# Antibody Fv variants against an ascorbate-specific PTS EIIA component

The target was the EIIA component of an ascorbate-specific phosphotransferase system (PTS) from the Terrabacteria group, possibly a single domain of the protein.

Target sequence: MEEIIAEDGIQVGCTADSWEEAIRIAAQPLRARDSIEPSYVQRMIDAVNTLGPYIVMMPGLAMAHAAPGSDVLVSDLSLAKFDRPVDFGSDKGPVEIVMCLACKDREAHIARLSRIAEKLMDDSFLGRMLACTTTTGLYELING

Starting antibody Fv: VH: EVTLKESGPALVKPTQTLTLTCTFSGFSSSSSVMGIGWIRQPPGKALEWLANIRRADRKIYNPSLKNRLTISKDTSKNQVVLTMTNMDPVDTATYYCARKGMLPMSVWGQGTMVTVSS VL: DIQMTQSPSSLSASVGDRVTITCLASEDIHKYLAWYQQKPGKAPKLLIYAASKLKSGVPSRFSGSGSGTDYTLTISSLQPEDFATYYCQQYFDYYLTFGGGTKVEIK

Predicted complex (target, then binder):
Amino acid sequence: MEEIIAEDGIQVGCTADSWEEAIRIAAQPLRARDSIEPSYVQRMIDAVNTLGPYIVMMPGLAMAHAAPGSDVLVSDLSLAKFDRPVDFGSDKGPVEIVMCLACKDREAHIARLSRIAEKLMDDSFLGRMLACTTTTGLYELING
Amino acid sequence: EVTLKESGPALVKPTQTLTLTCTFSGFSSSSSVMGIGWIRQPPGKALEWLANIRRADRKIYNPSLKNRLTISKDTSKNQVVLTMTNMDPVDTATYYCARKGMLPMSVWGQGTMVTVSS
Amino acid sequence: DIQMTQSPSSLSASVGDRVTITCLASEDIHKYLAWYQQKPGKAPKLLIYAASKLKSGVPSRFSGSGSGTDYTLTISSLQPEDFATYYCQQYFDYYLTFGGGTKVEIK
């Protein structure tokens, strides 16, 4: 069964002074794996500036993404957990978890996204993610 | 363990094309994440990045040298090949291949010295 | 592309000294900075990535700091095996650039 997020795509203990930095931190594993080019990170930031903080999906969690483009080399997903809340200026409040999604095309990651969406429908799941303090624990929770 | 080894001519005449081969082995079960780059170092001088070949066969070249460089990958042979046209004595250097995984260039070959002279 | 200015180009130090090497980027590189150590005749070895994170196996006397355009490598107590040339390298852009290097010599 394919992982939702690989362990090396998960970070804990992150800190950021701004929401732009939080997106850059969350995107680091995707850059490191050569899944995205530097311009994709800037496109995610630009999307928030243009459309507002629509990427805040629920209290405590944002999913940074931009439209598919040539700067996505491989479809991929990452997650960063922050020690302090990051303010995106959303009516849903600040977030402690920032996911980054990169898709080459419309159908990329449908199975993975469906699996994570199903987990997030459980009211307790986000709280359990926030309680994790290790990369391995968070990996096991997300992929279990 | 990932290993890299450069091979190619030790001596090239001015105007000739240099061809260097990087042979790699020992990739982990997560080998889908691979970036191979070339870096050179003239004797006693600083490192200079030349080119990368990345996932999905994406190729990036040092802008100052892009008209002279071609990078390609032969997955059947576990090789990355760099060609550099119109060699000049100033191109005399040690040429390294290096692999980027989750970290910046974390695995390097031993390097191969290329002298350009008539 | 992003220019990296490294200083000093060389320094002399004694075992036990605190050594500081500086790297300036021509534009904000958002902590996408690596430090390498190179001994004569050898390939470079990665020490620090993301400006401040030590690669596994690197002694804790090495530390990195900085943000924006200004970055520093510090060796808190220089050891005999630390005499080498050190390079910074930015990877914020996909065009990679290195600093000019700092040769650390025994006094």
């Amino acid at each position: 069964m394919e992982e939702i997020i690989a362990e090396d795509g998960i970070q804990v203990g992150c800190t950021a002074d701004s929401w732009e930095e939080a997106i850059r931190i969350a995107a680091q594993p995707l850059r490191a794996r050569d899944s995205i080019e530097p311009s994709y990170v800037q496109r995610m930031i630009d999307a928030v500036n243009t459309l507002g903080p629509y990427i805040v999906m629920m209290p405590g969690l944002a999913m940074a993404h931009a439209a598919p483009g040539s700067d996505v080399l491989v479809s991929d997903l990452s997650l960063a957990k922050f020690d302090r809340p990051v303010d995106f200026g959303s009516d849903k409040g600040p977030v402690e978890i920032v996911m980054c999604l990169a898709c080459k095309d419309r159908e990329a990651h449908i199975a993975r996204l469906s699996r994570i969406a199903e987990k997030l429908m459980d009211d307790s799941f986000l709280g359990r993610m926030l309680a994790c303090t290790t990369t391995t624990g968070l990996y096991e929770l997300i992929n279990g | 363990e990932v290993t890299l080894k450069e091979s190619g001519p030790a001596l090239v005449k001015p105007t000739q094309t240099l061809t260097l081969t990087c042979t790699f082995s020992g990739f982990s079960s997560s080998s889908s994440v691979m970036g191979i780059g070339w870096i050179r170092q003239p004797p006693g001088k600083a490192l200079e990045w030349l080119a990368n070949i990345r996932r999905a066969d994406r190729k990036i070249y040092n802008p100052s040298l892009k008209n002279r460089l071609t990078i390609s990958k032969d997955t059947s042979k576990n090789q990355v090949v760099l060609t550099m046209t119109n060699m000049d004595p100033v191109d005399t250097a040690t040429y390294y291949c290096a692999r980027k995984g989750m970290l910046p260039m974390s695995v390097w070959g031993q390097g191969t010295m290329v002298t350009v002279s008539s | 592309d992003i220019q990296m200015t490294q200083s000093p180009s060389s320094l002399s130090a004694s075992v036990g000294d605190r050594v500081t090497i500086t790297c300036l980027a021509s534009e904000d590189i958002h902590k996408y900075l690596a430090w390498y150590q190179q001994k004569p005749g050898k390939a470079p070895k990665l020490l620090i990535y993301a400006a401040s994170k030590l690669k596994s196996g690197v002694p804790s006397r090495f530390s990195g700091s900085g943000s924006g355009t200004d970055y520093t490598l510090t060796i808190s107590s220089l050891q005999p095996e630390d005499f080498a040339t050190y390079y910074c390298q930015q990877y914020f852009d996909y065009y990679l650039t290195f600093g000019g290097g700092t040769k650390v010599e025994i006094k």

Residues were numbered sequentially along each chain, without an antibody numbering scheme. The site on the target comprised helical residues R24, Q28 and R31 to R33, the following loop residues D34, S35 and E37, and P38. Target D8, a second loop around L73 and V74, and strand residue D76 lay alongside. None of these antibodies was made or assayed, and all structures and outcomes were computed. Each trial was compared with the parent sequence, meaning the best design up to that point.

## 1. Light position 95

The light-chain edit Y to P at position 95 was predicted to be beneficial and entered the parent sequence. Neither residue made steady contact with the target, so direct contacts did not explain the gain. Proline restricts the backbone and may have favored a suitable CDR-L3 conformation.

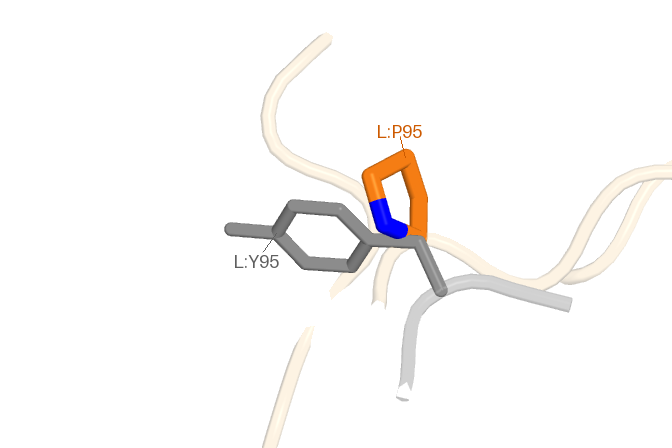
Light Y to P at position 95, with the old side chain gray and the new one orange; target residues, blue in close-ups, were too distant to draw. Throughout, dashed lines are the polar contacts of just the one model drawn; only those that persist from model to model count as bonds in the text.

## 2. Light position 32

With Y to A at light position 32, the Fv was predicted to bind much more weakly, and the edit was dropped. This CDR-L1 tyrosine had rested against target Q28 and R31, whereas the variant could not be placed reliably. The ring probably supplied a broad surface for those long side chains that a methyl group could not replace.

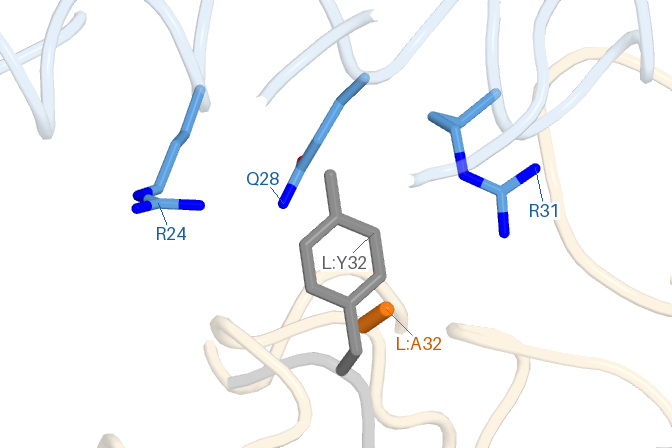
Light Y to A at position 32, beside target R24, Q28 and R31.

## 3. Heavy position 55 and light position 93

Together, heavy R to W at position 55 and light D to V at position 93 were expected to hurt greatly, and neither was kept. The CDR-H2 arginine had hydrogen-bonded to target S35 and the R33 backbone and lain against D34 and V74, despite the nearby positive charge of R33. Light D93, in CDR-L3, had only grazed target P38. No dependable binding mode emerged for the variant. Loss of the arginine's network was a plausible cause, although the edits were not separated.

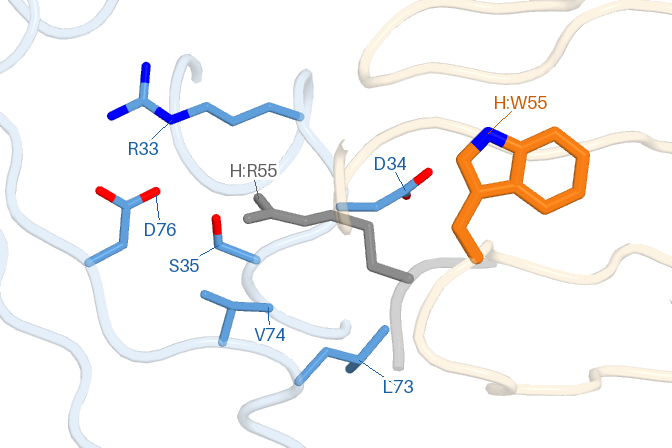
Heavy R to W at position 55, overlaid on the parent pose near target R33, D34, S35 and V74.

## 4. Heavy position 100

The variant with K to I at heavy position 100 came out far behind in the prediction and was set aside. In the parent sequence, this CDR-H3 lysine hydrogen-bonded to the backbone of target A32 and formed a salt bridge with D34. Isoleucine made no lasting contact, and the Fv shifted. Heavy S31 and S32 gained hydrogen bonds to target D8, while heavy R54 lost its salt bridge to target E37 and heavy R55 left target D34. The lysine's charged tip had probably helped fix the orientation.

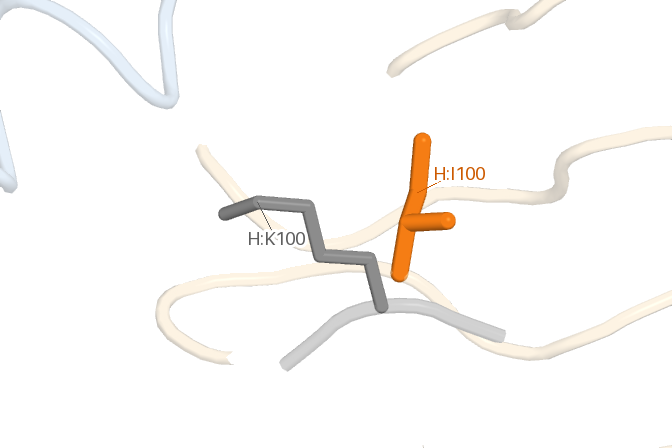
Heavy K to I at position 100, with the parent overlaid on the new pose and no target residue near enough to draw.

## 5. Heavy position 102

Heavy M to E at position 102 was predicted to be strongly deleterious and was not retained. The CDR-H3 methionine had nestled against target D8, A32 and R33, but the glutamate variant had no well-defined placement. Partly burying a carboxylate beside target D8 was probably costly, even with R33 nearby.

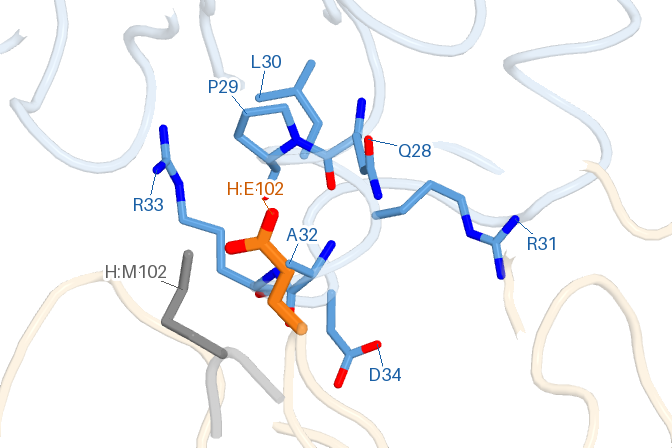
Heavy M to E at position 102, overlaid on the parent pose beside target Q28 through D34.

## 6. Light positions 91 and 92

Much weaker binding was predicted for light Y to F at position 91 combined with light F to M at position 92, so the parent sequence stood. Both original CDR-L3 residues had hydrogen-bonded to target R31 through their backbones, and the variant's position on the target was uncertain. Because these bonds did not use the binder's side chains, the effect may have arisen through loop shape. It could not be assigned to either edit.

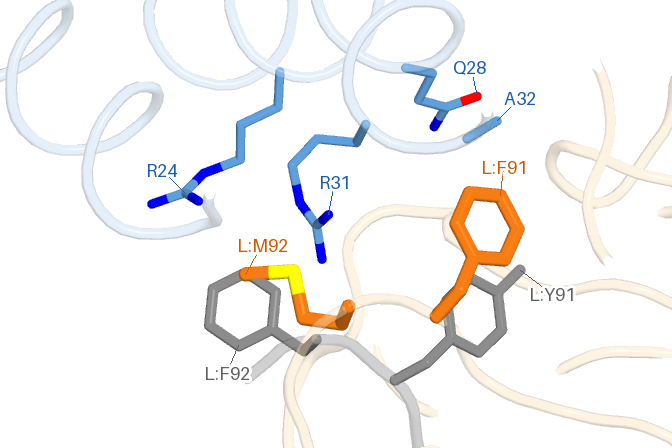
Light Y to F at position 91 and F to M at position 92, with target R24, Q28, R31 and A32.

## 7. Heavy positions 100 and 101

The heavy-chain edits K to R at position 100 and G to A at position 101 were jointly expected to hurt severely and were discarded. The lysine had engaged target A32 and D34, and the glycine had brushed A32. Although the positive charge was preserved, no reliable complex was obtained. A bulkier charged group, reduced backbone freedom or both may have disturbed the fit of CDR-H3.

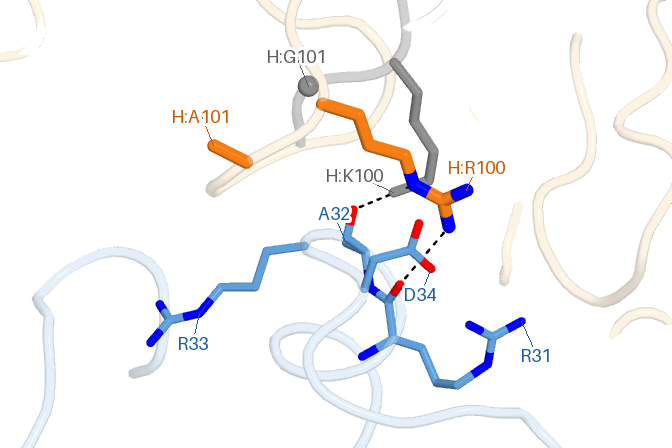
Heavy K to R at position 100 and G to A at position 101, with target R31 through D34.

## 8. Heavy position 55 and light position 93

Pairing heavy R to K at position 55 with light D to Y at position 93 left the variant far behind in the prediction, and the parent sequence was unchanged. The arginine's bonds to target R33 and S35, and the aspartate's marginal contact with P38, gave way to an unresolved interface. Lysine retains the charge but lacks arginine's planar array of hydrogen-bond donors. That may have mattered, although the bulky tyrosine could also have been responsible.

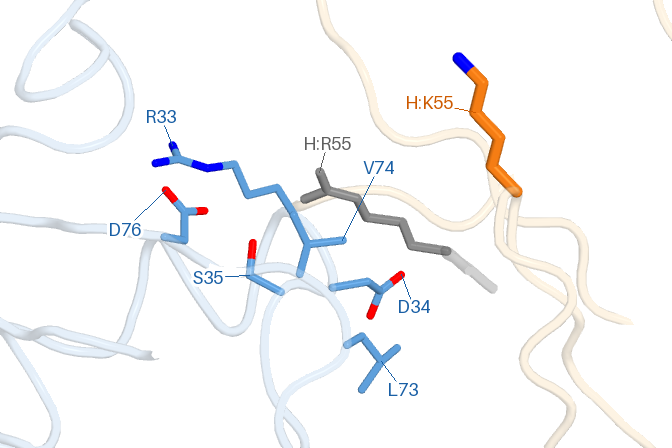
Heavy R to K at position 55, overlaid on the parent pose near target R33, S35, V74 and D76.

## 9. Heavy position 102 and light position 94

An Fv carrying heavy M to V at position 102 and light Y to K at position 94 was predicted to bind far more weakly and was not carried forward. The methionine had contacted target D8, A32 and R33, and the CDR-L3 tyrosine had leaned on target P38. The variant found no convincing orientation. Valine may have lacked reach, or lysine may have been a poor partner for the proline ring.

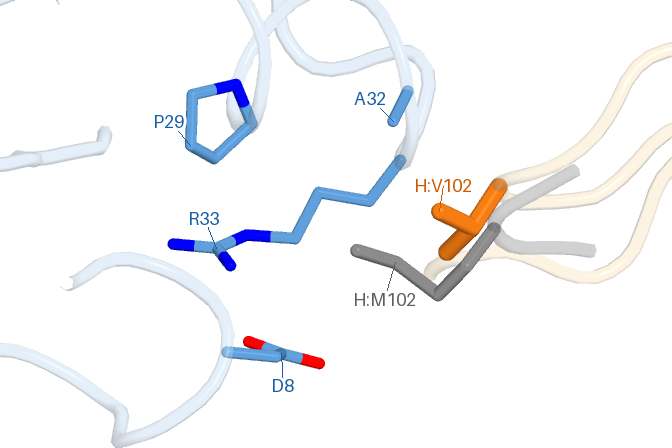
Heavy M to V at position 102, overlaid on the parent pose with target D8, P29, A32 and R33.

## 10. Light position 32

Light Y to H at position 32 was predicted to be highly deleterious and was rejected. Tyrosine had covered target Q28 and R31, but with histidine the complex could not be modelled with confidence. Together with the alanine result, this suggested that the position needed a large ring and that a smaller, more polar one was insufficient.

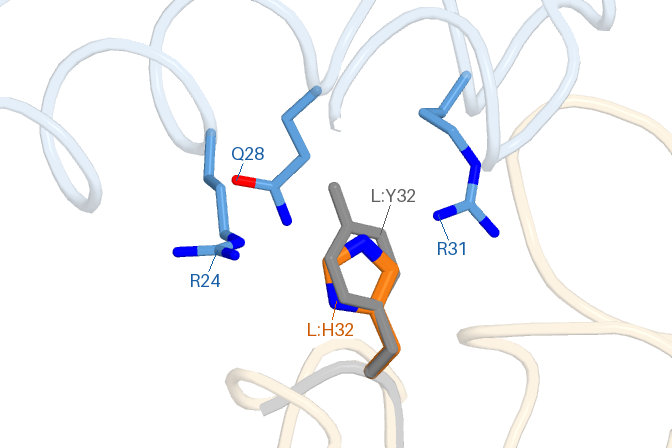
Light Y to H at position 32, overlaid on the parent pose beside target R24, Q28 and R31.

## 11. Heavy positions 55 and 101

In the heavy chain, R to S at position 55 plus G to L at position 101 came out far behind in the prediction, and both were dropped. The arginine had spanned target R33 to S35 and V74, while the glycine had just reached A32. The variant had no trustworthy placement. Serine may have been too short, and leucine may have crowded the target helix, but neither effect was isolated.

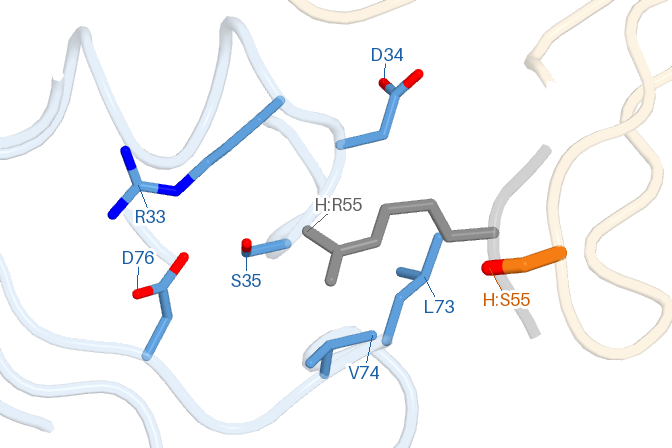
Heavy R to S at position 55, overlaid on the parent pose near target R33, D34, S35 and V74.

## 12. Heavy position 102

The edit M to F at heavy position 102 was expected to hurt, so methionine stayed. Phenylalanine still touched target D8 but exchanged A32 and R33 for P29, and heavy R55 lost contact with target D34. New hydrogen bonds linked heavy G101, light Y32 and light Y91 to target R33, R24 and Q28, respectively, without compensating. The penalty was smaller than with glutamate, consistent with a preference for a nonpolar side chain, ideally a flexible one.

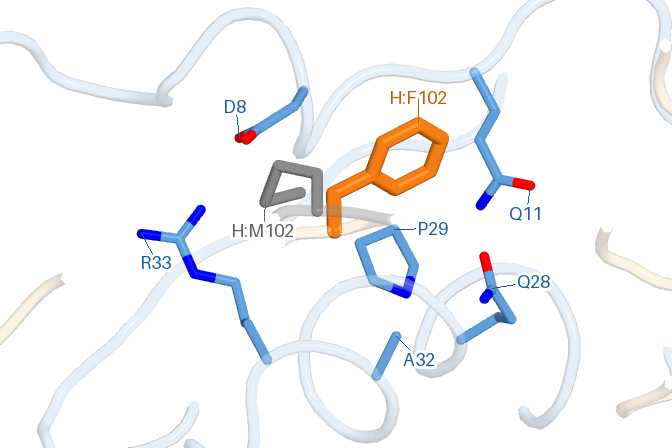
Heavy M to F at position 102, with the parent overlaid on the new pose near target D8, P29, A32 and R33.

## 13. Heavy position 35

Heavy G to N at position 35 was expected to help and joined the parent sequence. The CDR-H1 glycine had made no persistent contact, whereas asparagine lay against target D34 and hydrogen-bonded to it. The amide probably filled unused space while giving the aspartate another polar partner.

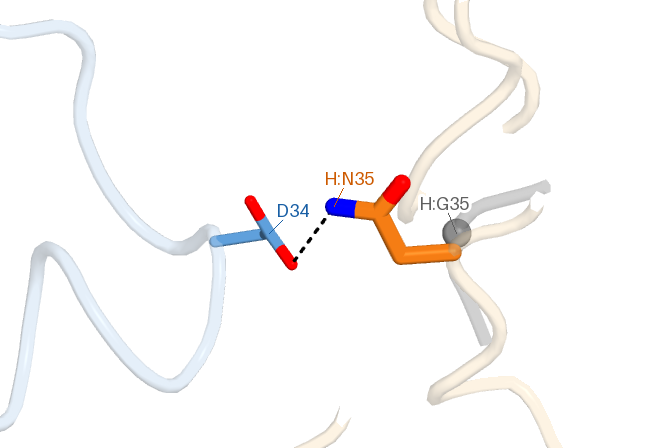
Heavy G to N at position 35, with target D34.

## 14. Heavy position 60 and light position 30

With heavy I to V at position 60 and light H to E at position 30, the Fv was predicted to bind more tightly, and both edits were kept. Heavy position 60, in CDR-H2, had no steady target contact before or after. In CDR-L1, histidine had rested against target R24, and glutamate formed a salt bridge with it. This charge pairing was a plausible source of the gain, though neither edit was examined alone.

Elsewhere, heavy R54 and R58 gained salt bridges to target D34 and E37, respectively, and light F92 met target P38. Heavy N35 lost its packing and heavy K100 its salt bridge with target D34, while light Y91 lost its backbone bond to target R31.

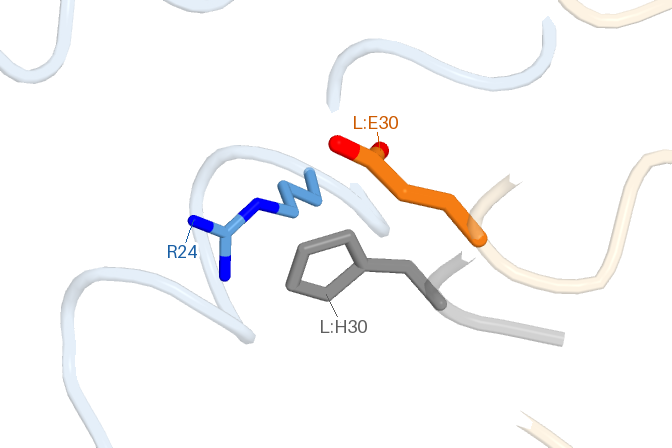
Light H to E at position 30, with target R24.

## Final design and target preferences

The best design came from trial 14 and was far ahead of the start in the prediction. It carried heavy N35 and V60 and light E30 and P95.

Final sequence: VH: EVTLKESGPALVKPTQTLTLTCTFSGFSSSSSVMNIGWIRQPPGKALEWLANIRRADRKVYNPSLKNRLTISKDTSKNQVVLTMTNMDPVDTATYYCARKGMLPMSVWGQGTMVTVSS VL: DIQMTQSPSSLSASVGDRVTITCLASEDIEKYLAWYQQKPGKAPKLLIYAASKLKSGVPSRFSGSGSGTDYTLTISSLQPEDFATYYCQQYFDYPLTFGGGTKVEIK

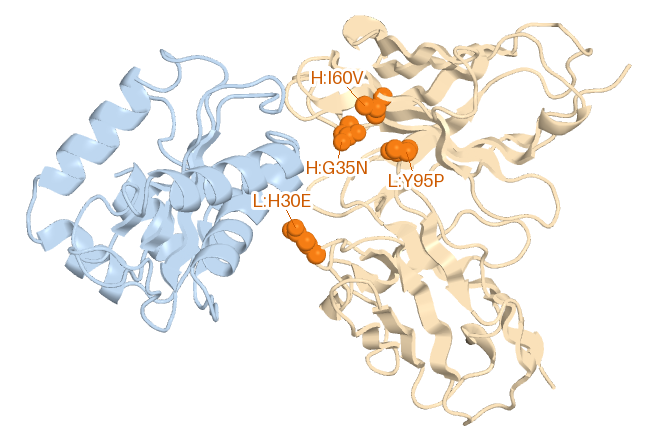
The final complex, with the target pale blue, the binder pale orange and side chains differing from the start as orange spheres.

The predictions favored heavy-chain arginines at 54, 55 and 58 facing the acidic target residues D34, E37 and D76, with asparagine at heavy 35 as a further partner for D34. Along the target helix, they favored a flexible, nonpolar methionine at heavy 102 and tyrosine at light 32. The best design also set an acidic light 30 opposite target R24. In CDR-L3, the F92 backbone held target R31, F92 and D93 met target P38, and proline was preferred at 95. Lysine was favored over isoleucine at heavy 100, although its salt bridge did not persist in the final complex.

The predictions argued against smaller side chains at light 32 and against an acidic or aromatic residue at heavy 102. Replacing heavy R55 or G101, or light residues 91 to 94, was also disfavored, but that evidence came only from paired edits.